User: The target is a PPM-type phosphatase domain-containing protein from Streptomyces, and the binder is a nanobody, both numbered sequentially.

Target: MFADRARLLMAQVSLALAVRARPADGARHGGDVCDAVLTPAGPRLILCDVKGHGPDAAALAAAVRAFFRHTAATEADPVRVVRTLDARLSPALGTEDFVTCLLADLRPDEVRLVNCGHPPPLRAGRRLRPLAPPDPSPPLGLAPDPKLQRAPLLPDERLLLHTDGLTEARNHDGAFFPLDRNVLAALNAPTLNQALDRLLDLLHRHTGRPTTADDLTLILMQPVAAARTAPSSGLAGPGPQCPDPHGRL

Starting design: QVQLVESGGGLVQAGDSLRLACAASGIIFSLLEVGWFRQAPGKEREYIARIDPYDGDTYYADSVKGRYTISRDNAKNTAYLQMNSLKPEDTANYYCAALSITLRGGVYRIGTYWGQGTQVTVSS

The two are predicted to dock like this:
């Protein structure tokens, strides 16, 4: 274990990701949280979905981000990060409020996940594999029992983080959106943007509508070789509704 | 090729001060989130301090708050860690690390970079 961490000290973990976010049925939504921090082992990403009613969703989302940024860089154990996040959020959650949480630690050839009530991410390689937790945990605010899950993530593979607006989308017959070989083919498109656009096309064909009944957030990521040249001028544009990892741009 | 090189470590007495430097090359330094981490023998690596991109906000672990100050000089592509009131338990290998996030063509690219470390030893 420490030998693997010593190798990570010298490793540069690079990541490309693309995001698509669509609010449900014309609603303006501030409840999604995606963010990243640097940890001793590499980048740590979070995707949360604040569930509940009322005007406080944006304030709760901001609190989730603030607590994540305060805790996640200083705590090596991703399970303890999630437990701390629950403890700090619980006083602010009403009886109908909860937060689904997926935390991902990226390492060479591996991803480590802590999932509390969030849809499992999808690994796209030769097969489409949902990375479901071995023992599902309730979301934050509902006595979560987070556990660490490890899964391979090779350089040619991609990982899709998503909200339930994808998997719970229904066609005219009421059937849920299938996670099948068409989804795998879409996710393996030549670029991340093409992959997400093809996935959205599949979703639209399934539902017959350009929107879904619930908010939709898609984050598609791929490990990339460490940059050998300085990044070109990266103009930080306004992202989707989910804030970029620096949050202050 | 991106490189982070730490310097300024050494042997000091308890109560002394020491300033570490982290020089960056091969990357646009002002865009980096920069952090300092340490690892004592047989222990897990721990976060100590972070400074956000440009001349952004600073954050500190409780174990060093009030004693350590992180800063950056973007003109010199260098981050600093000023360590005051050093204690024997501060003895560790100190690492500079950086997180780069850029956006090109609608795709975010996240890079993580580490230096090789500089040793700080604080004798009683």
């Amino acid at each position: 274990m420490f030998a693997d961490r010593a190798r990570l000290l010298m490793a540069q973990v690079s990541l490309a990701l693309a995001v698509r976010a669509r609010p449900a049925d014309g609603a303006r939504h501030g409840g999604d949280v995606c963010d990243a921090v640097l940890t001793p082992a590499g980048p740590r990403l979070i995707l949360c979905d604040v569930k509940g009613h009322g005007p406080d969703a944006a304030a709760l989302a901001a609190a989730v981000r603030a607590f994540f940024r305060h805790t996640a860089a200083t705590e090596a154990d991703p399970v303890r990060v999630v437990r701390t996040l629950d403890a700090r959020l619980s006083p602010a959650l009403g009886t109908e409020d909860f937060v689904t949480c997926l935390l991902a630690d990226l390492r060479p050839d591996e991803v480590r996940l802590v999932n509390c009530g969030h849809p499992p991410p999808l690994r796209a390689g030769r097969r489409l594999r949902p990375l479901a937790p071995p023992d599902p945990s309730p979301p934050l605010g509902l006595a979560p029992d987070p556990k660490l899950q490890r899964a391979p993530l090779l350089p040619d593979e991609r990982l899709l983080l998503h909200t339930d607006g994808l998997t719970e989308a229904r066609n005219h017959d009421g059937a849920f959106f299938p996670l099948d070989r068409n989804v795998l083919a879409a996710l393996n498109a030549p670029t991340l943007n093409q992959a997400l656009d093809r996935l959205l096309d599949l979703l639209h064909r399934h539902t017959g509508r350009p929107t879904t009944a619930d908010d939709l957030t898609l984050i598609l990521m791929q490990p990339v070789a460490a940059a050998r040249t300085a990044p070109s001028s990266g103009l930080a544009g306004p992202g989707p509704q989910c804030p970029d990892p620096h949050g202050r741009l | 090729q991106v490189q982070l090189v730490e310097s300024g470590g050494g042997l000091v007495q308890a109560g002394d001060s020491l300033r570490l430097a982290c020089a960056a090359s091969g990357i646009i330094f002002s865009l980096l989130e920069v952090g300092w981490f340490r690892q004592a023998p047989g222990k897990e690596r721990e976060y100590i301090a972070r400074i956000d991109p440009y001349d952004g906000d600073t954050y500190y672990a409780d174990s060093v708050k009030g004693r350590y100050t992180i800063s950056r000089d973007n003109a010199k592509n260098t981050a600093y860690l000023q360590m005051n009131s050093l204690k024997p338990e501060d003895t560790a290998n100190y690492y500079c690390a950086a997180l780069s996030i850029t956006l090109r063509g609608g795709v975010y690219r996240i890079g993580t970079y580490w230096g090789q470390g500089t040793q700080v030893t604080v004798s009683s």

How does the nanobody sit?

Reply: Its CDR3 runs alongside a target strand, with binder Tyr108, Ile110 and Thr112 forming backbone hydrogen bonds to target Leu17, Leu15 and Val13. Binder Leu99 rests on target Val37 and Leu38, while framework residues Phe37, Arg45 and Trp114 gather around target Pro40. All structures and effects on binding here are computed, with nothing measured in an assay.

User: With that design as the template, which way does E33K/P53S shift affinity?

Reply: Downward; predicted affinity drops. Binder Glu33 in CDR1 grazes target Leu38 and Arg69, while Pro53 in CDR2 has no stable contact. Lysine could be repelled by that arginine, but the variant has no reliable pose, so the cause is uncertain.

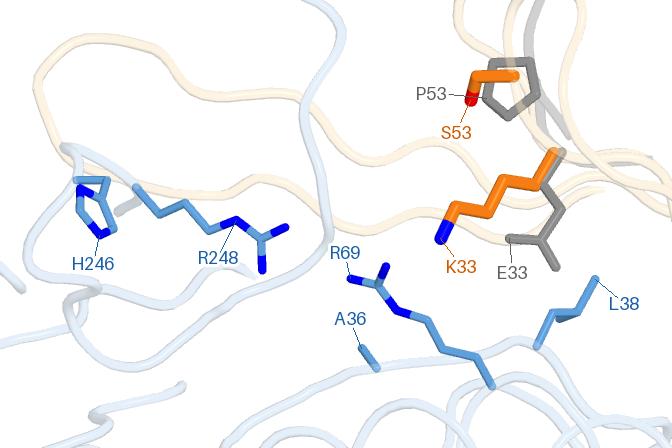
E33K/P53S with target Leu38, Arg69 and Arg248, showing old side chains in gray, new ones in orange and target residues in blue. Throughout, dashed lines are the polar contacts of just the one model drawn; only those that persist from model to model count as bonds in the text.

User: Does I101L/Y108Q weaken the interaction?

Reply: Yes, it is predicted to, and the variant cannot be placed with confidence. In CDR3, Ile101 has no lasting contact, but Tyr108 lies against target Leu17 and Val19. Polar glutamine may cover that hydrophobic patch poorly, though neither change is isolated.

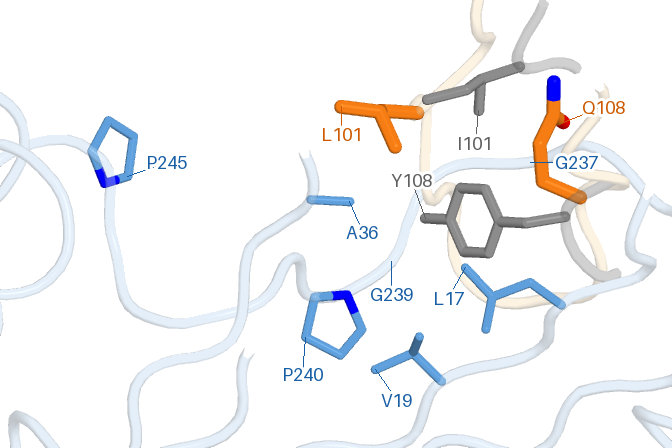
I101L/Y108Q with target Leu17, Val19 and Pro240.

User: Is the R50Y/I101T variant a stronger binder?

Reply: No, it's a weaker one in the predictions. Binder Arg50 in CDR2 sits near target Arg69, so tyrosine removes a potential repulsion, while threonine makes position 101 more polar. No dependable pose emerges, and the contacts leave the loss unexplained.

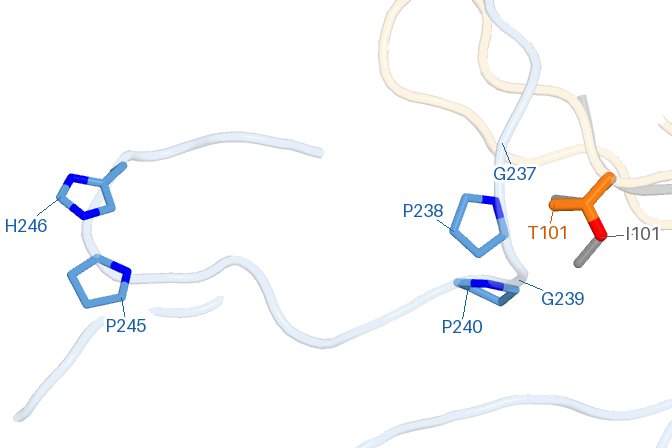
I101T with target Pro238, Pro240 and Pro245.

User: If G26K/Y108D were made, would binding suffer?

Reply: Yes, modelled binding would suffer, with the pose again uncertain. Binder Gly26 in CDR1 only brushes target Ala230. Aspartate at 108 replaces a ring on hydrophobic residues with a charge, a plausible cost, although Lys26 could contribute.

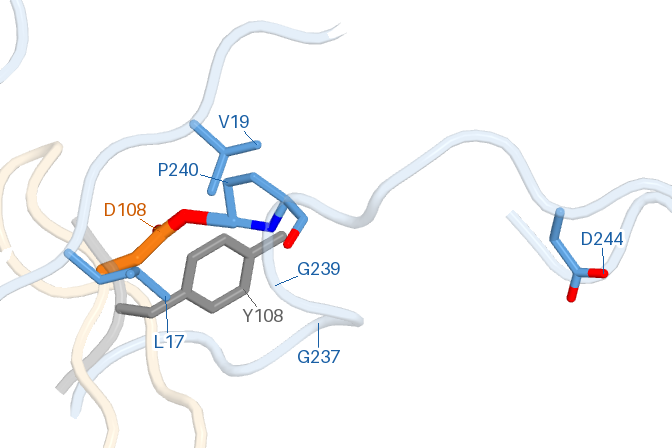
Y108D with target Leu17, Val19 and Asp244.

User: In which direction does E33T/Y108L move affinity?

Reply: Downward; computed affinity falls, and the placement is unreliable. Leucine keeps position 108 hydrophobic, so perhaps target Leu17 and Val19 prefer a broad ring. Losing the binder's negative charge at 33 could also be responsible.

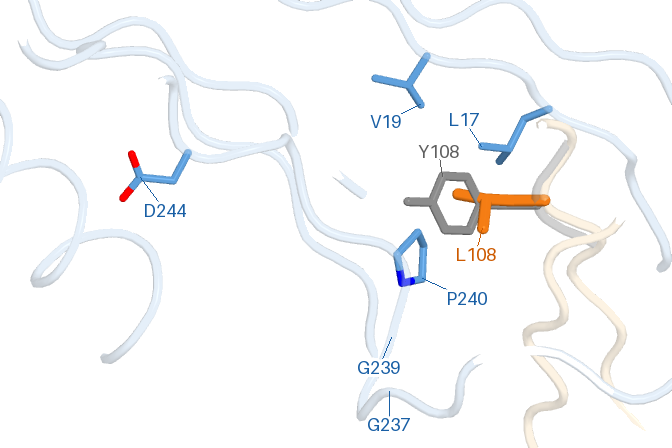
Y108L with target Leu17, Val19 and Pro240.

User: Does L31R/G111S weaken the interaction?

Reply: No, the predicted interaction tightens, and this becomes the template. In CDR1, Arg31 just reaches target Leu235, where leucine had no regular partner. In CDR3, Gly111 only skims target Val13 and Ser14, whereas Ser111 hydrogen-bonds to Ser14. A small hydroxyl suits that polar neighbor, though this round cannot divide the credit.

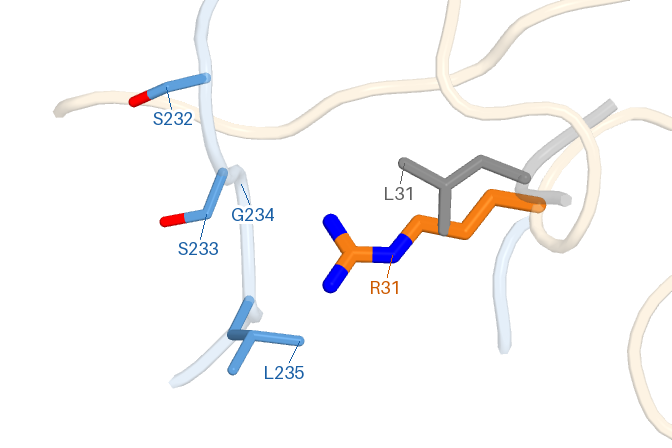
L31R with target Gly234 and Leu235.

User: Does A98S/R109W make a stronger binder?

Reply: No, it is expected to bind about as well, so the template stays. Binder position 98 grazes target Leu38 either way. Arg109 lightly touches target Leu15, Ala16 and Val224, while tryptophan settles against Ala16, Val224 and Thr229. Binder Arg45 and Tyr95 gain target Met10, but binder Ile110 loses target Leu17, which may offset the gains.

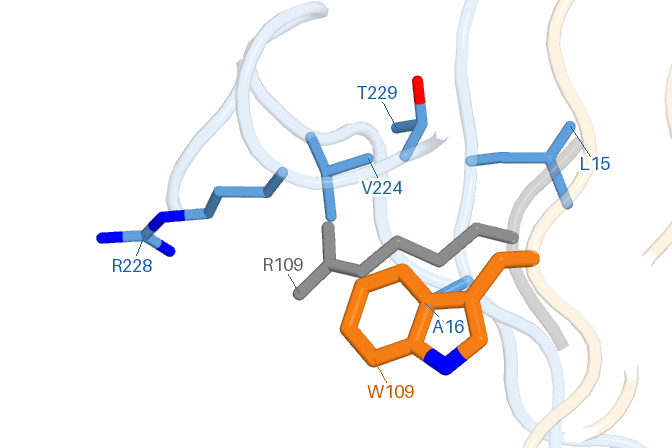
R109W with target Ala16, Val224 and Thr229.

User: Would binding suffer with R31Q/Y108F?

Reply: No, predicted binding would hold steady, and neither change is kept. Binder Gln31 gives up the faint contact with target Leu235. Phe108 preserves the backbone bond and the packing on target Leu17 and Val19, adding Pro243, Asp244, Pro245 and Leu249. This suggests that tyrosine's ring matters more than its hydroxyl, and that Arg31 is not essential.

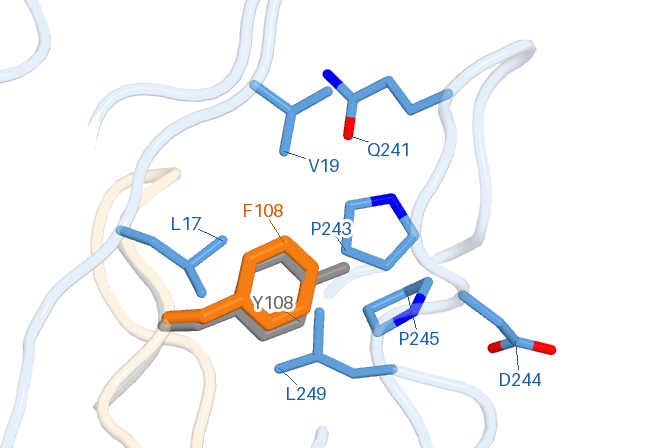
Y108F with target Leu17, Val19, Pro243 and Pro245.

User: Which way does R109Y/I110L shift affinity?

Reply: Upward; predicted affinity rises, giving a new template. Binder Tyr109 turns arginine's glancing contacts into packing against target Ala16 and Thr229. Leu110 keeps its hold on target Leu15 and Leu17 but loses Leu249, and binder Asp52 loses a salt bridge to target Arg248. The ring may suit this surface, but tryptophan also added packing without a net benefit, so Leu110 could matter as much.

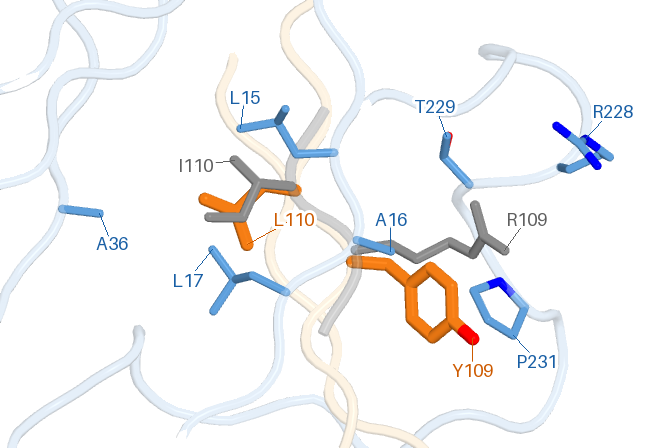
R109Y/I110L with target Leu15, Ala16, Leu17 and Thr229.

User: Does T112D weaken the interaction?

Reply: No, the modelled interaction tightens, and Asp112 joins the template. Like threonine, it bonds to the target Val13 backbone through both main chain and side chain, and lies against Leu38 and Pro43. It adds contact with target Gln12, while binder Leu99 and Leu110 now reach Pro43. A short polar side chain appears to let this region fit more closely.

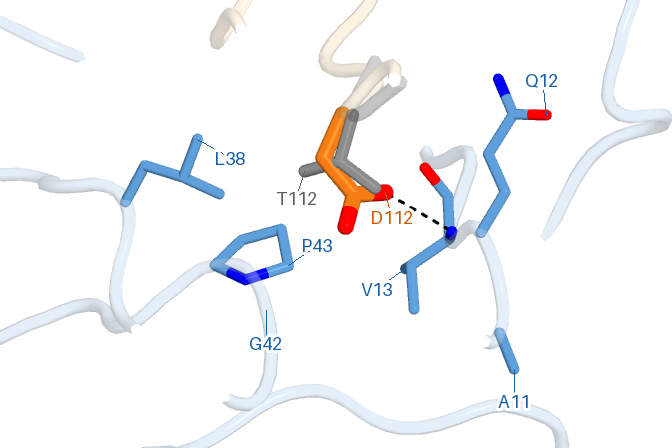
T112D with target Gln12, Val13, Leu38 and Pro43.

User: Is the D112E variant a stronger binder?

Reply: No, it is predicted to be much weaker. Binder Glu112 keeps the main-chain pairing and packing but loses the side-chain hydrogen bond to target Val13, and binder Leu110 leaves target Pro43. With the charge unchanged, the likely problem is that one extra carbon puts the carboxylate out of position.

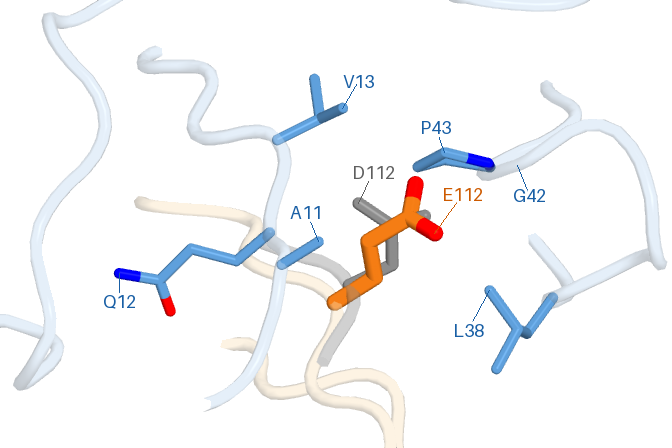
D112E with target Gln12, Val13 and Pro43.

User: If L99A were made, would binding suffer?

Reply: Yes, computed binding would suffer greatly. Binder Leu99 spans target Val37, Leu38 and Pro43, while alanine reaches only Leu38. Binder Tyr108 also slips off target Val19, and a salt bridge from binder Glu33 to target Arg69 disappears. Leucine's hydrophobic bulk seems to seat the surrounding interface.

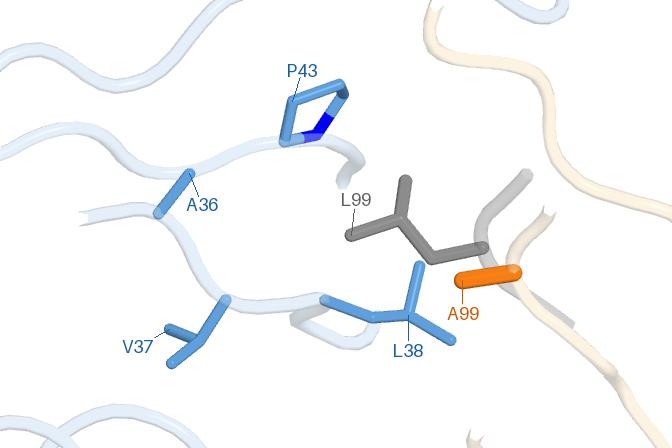
L99A with target Val37, Leu38 and Pro43.

User: In which direction does L32V/L99K move affinity?

Reply: Sharply downward in the predictions. Binder position 32 has no consistent contact before or after, and Lys99 retains only target Leu38. The pose shifts, pulling binder Phe37 off target Leu38 and Thr39 and breaking the Glu33 salt bridge. As alanine alone is so costly at 99, losing leucine there is the likelier cause, perhaps compounded by a charge on a nonpolar patch.

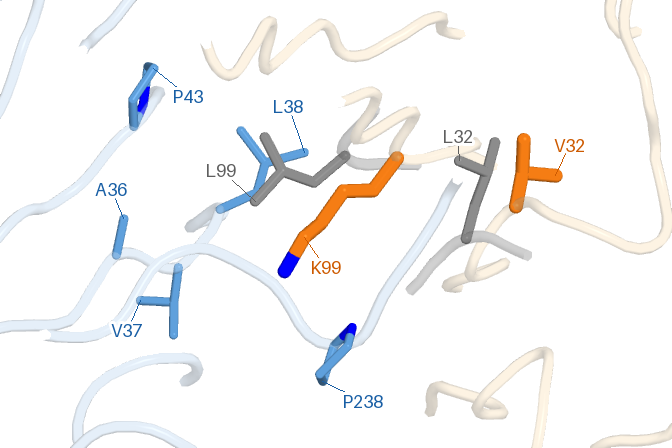
L32V/L99K with target Val37, Leu38 and Pro43.

User: Does I101L/L110F weaken the interaction?

Reply: Yes, the predicted weakening is large. Binder Leu101 meets target Pro240, where isoleucine only brushed Ala236 to Pro238. Phe110 keeps its backbone bond and touches target Leu15, Leu17 and Ala36, but leaves Pro43. Binder Asp112 loses target Leu38, binder Trp114 loses target Pro40, and the Glu33 salt bridge breaks. The ring may wedge the partners apart, although I101L also appeared in an earlier weaker variant.

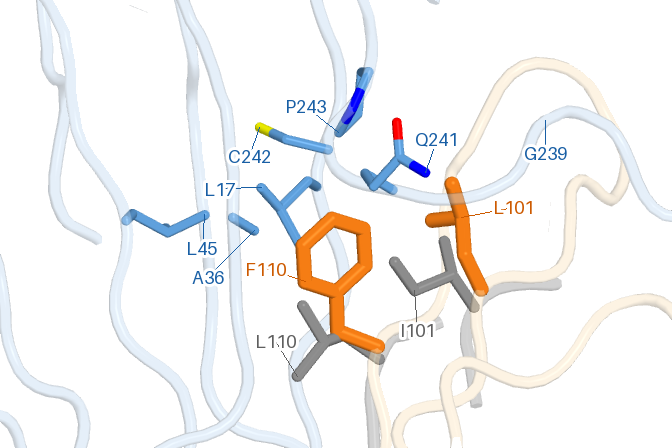
I101L/L110F with target Leu17, Ala36 and Leu45.

User: Is the D57T/L103Y variant a stronger binder?

Reply: Yes, it is predicted to be stronger and becomes the template. Binder position 57 in CDR2 has no persistent contact with either side chain. In CDR3, Leu103 only grazes target Leu235, whereas Tyr103 lies against Gly239 and Pro240. Binder Leu99 also gains target Ala36, and binder Gly106 hydrogen-bonds to target Asn193. Aromatic rings pack well on proline, which may explain the gain, though an indirect effect of Thr57 remains possible.

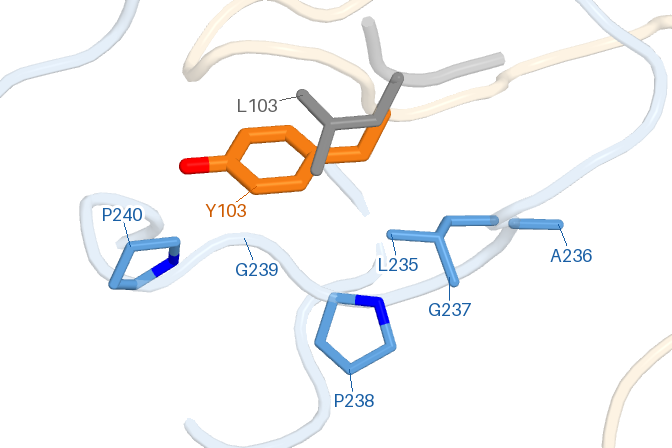
L103Y with target Leu235, Gly239 and Pro240.

User: Which design is best overall?

Reply: That last template, carrying L31R/D57T/L103Y/R109Y/I110L/G111S/T112D. It has a confidently modelled interface and is predicted to bind far better than the start.

Final design: QVQLVESGGGLVQAGDSLRLACAASGIIFSRLEVGWFRQAPGKEREYIARIDPYDGTTYYADSVKGRYTISRDNAKNTAYLQMNSLKPEDTANYYCAALSITYRGGVYYLSDYWGQGTQVTVSS

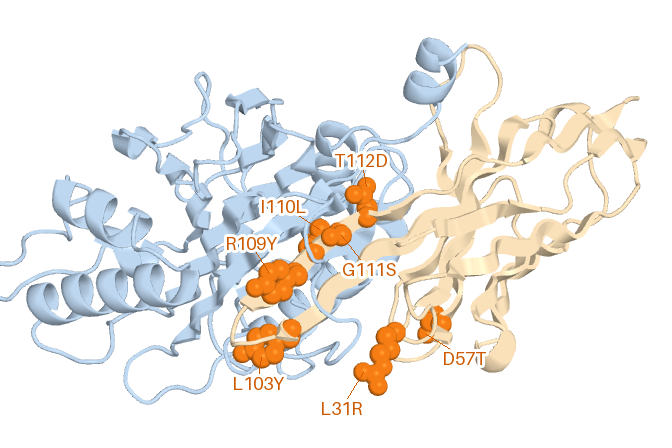
The whole final complex, with the target pale blue, the binder pale orange and side chains that differ from the start as orange spheres.

User: What does this target want from a binder?

Reply: The predictions favor a CDR3 whose positions 108, 110 and 112 pair backbone to backbone with target Val13 to Leu17, supported by framework packing around target Pro40. The clearest side-chain preferences are leucine at binder 99, covering target Ala36 to Leu38 and Pro43, and aspartate at 112, short enough to bond neatly to the Val13 backbone.

Paired changes give more tentative support to an aromatic ring at binder 108, leucine at 110, serine at 111 facing target Ser14, and tyrosines at 103 and 109 against target Pro240 and Ala16.

The predictions argue against alanine or lysine at 99 and glutamate at 112. Less firmly, they disfavor phenylalanine at 110, non-aromatic residues at 108, and replacing Glu33 or Arg50. Added packing is worth judging by whether the neighboring contacts survive it.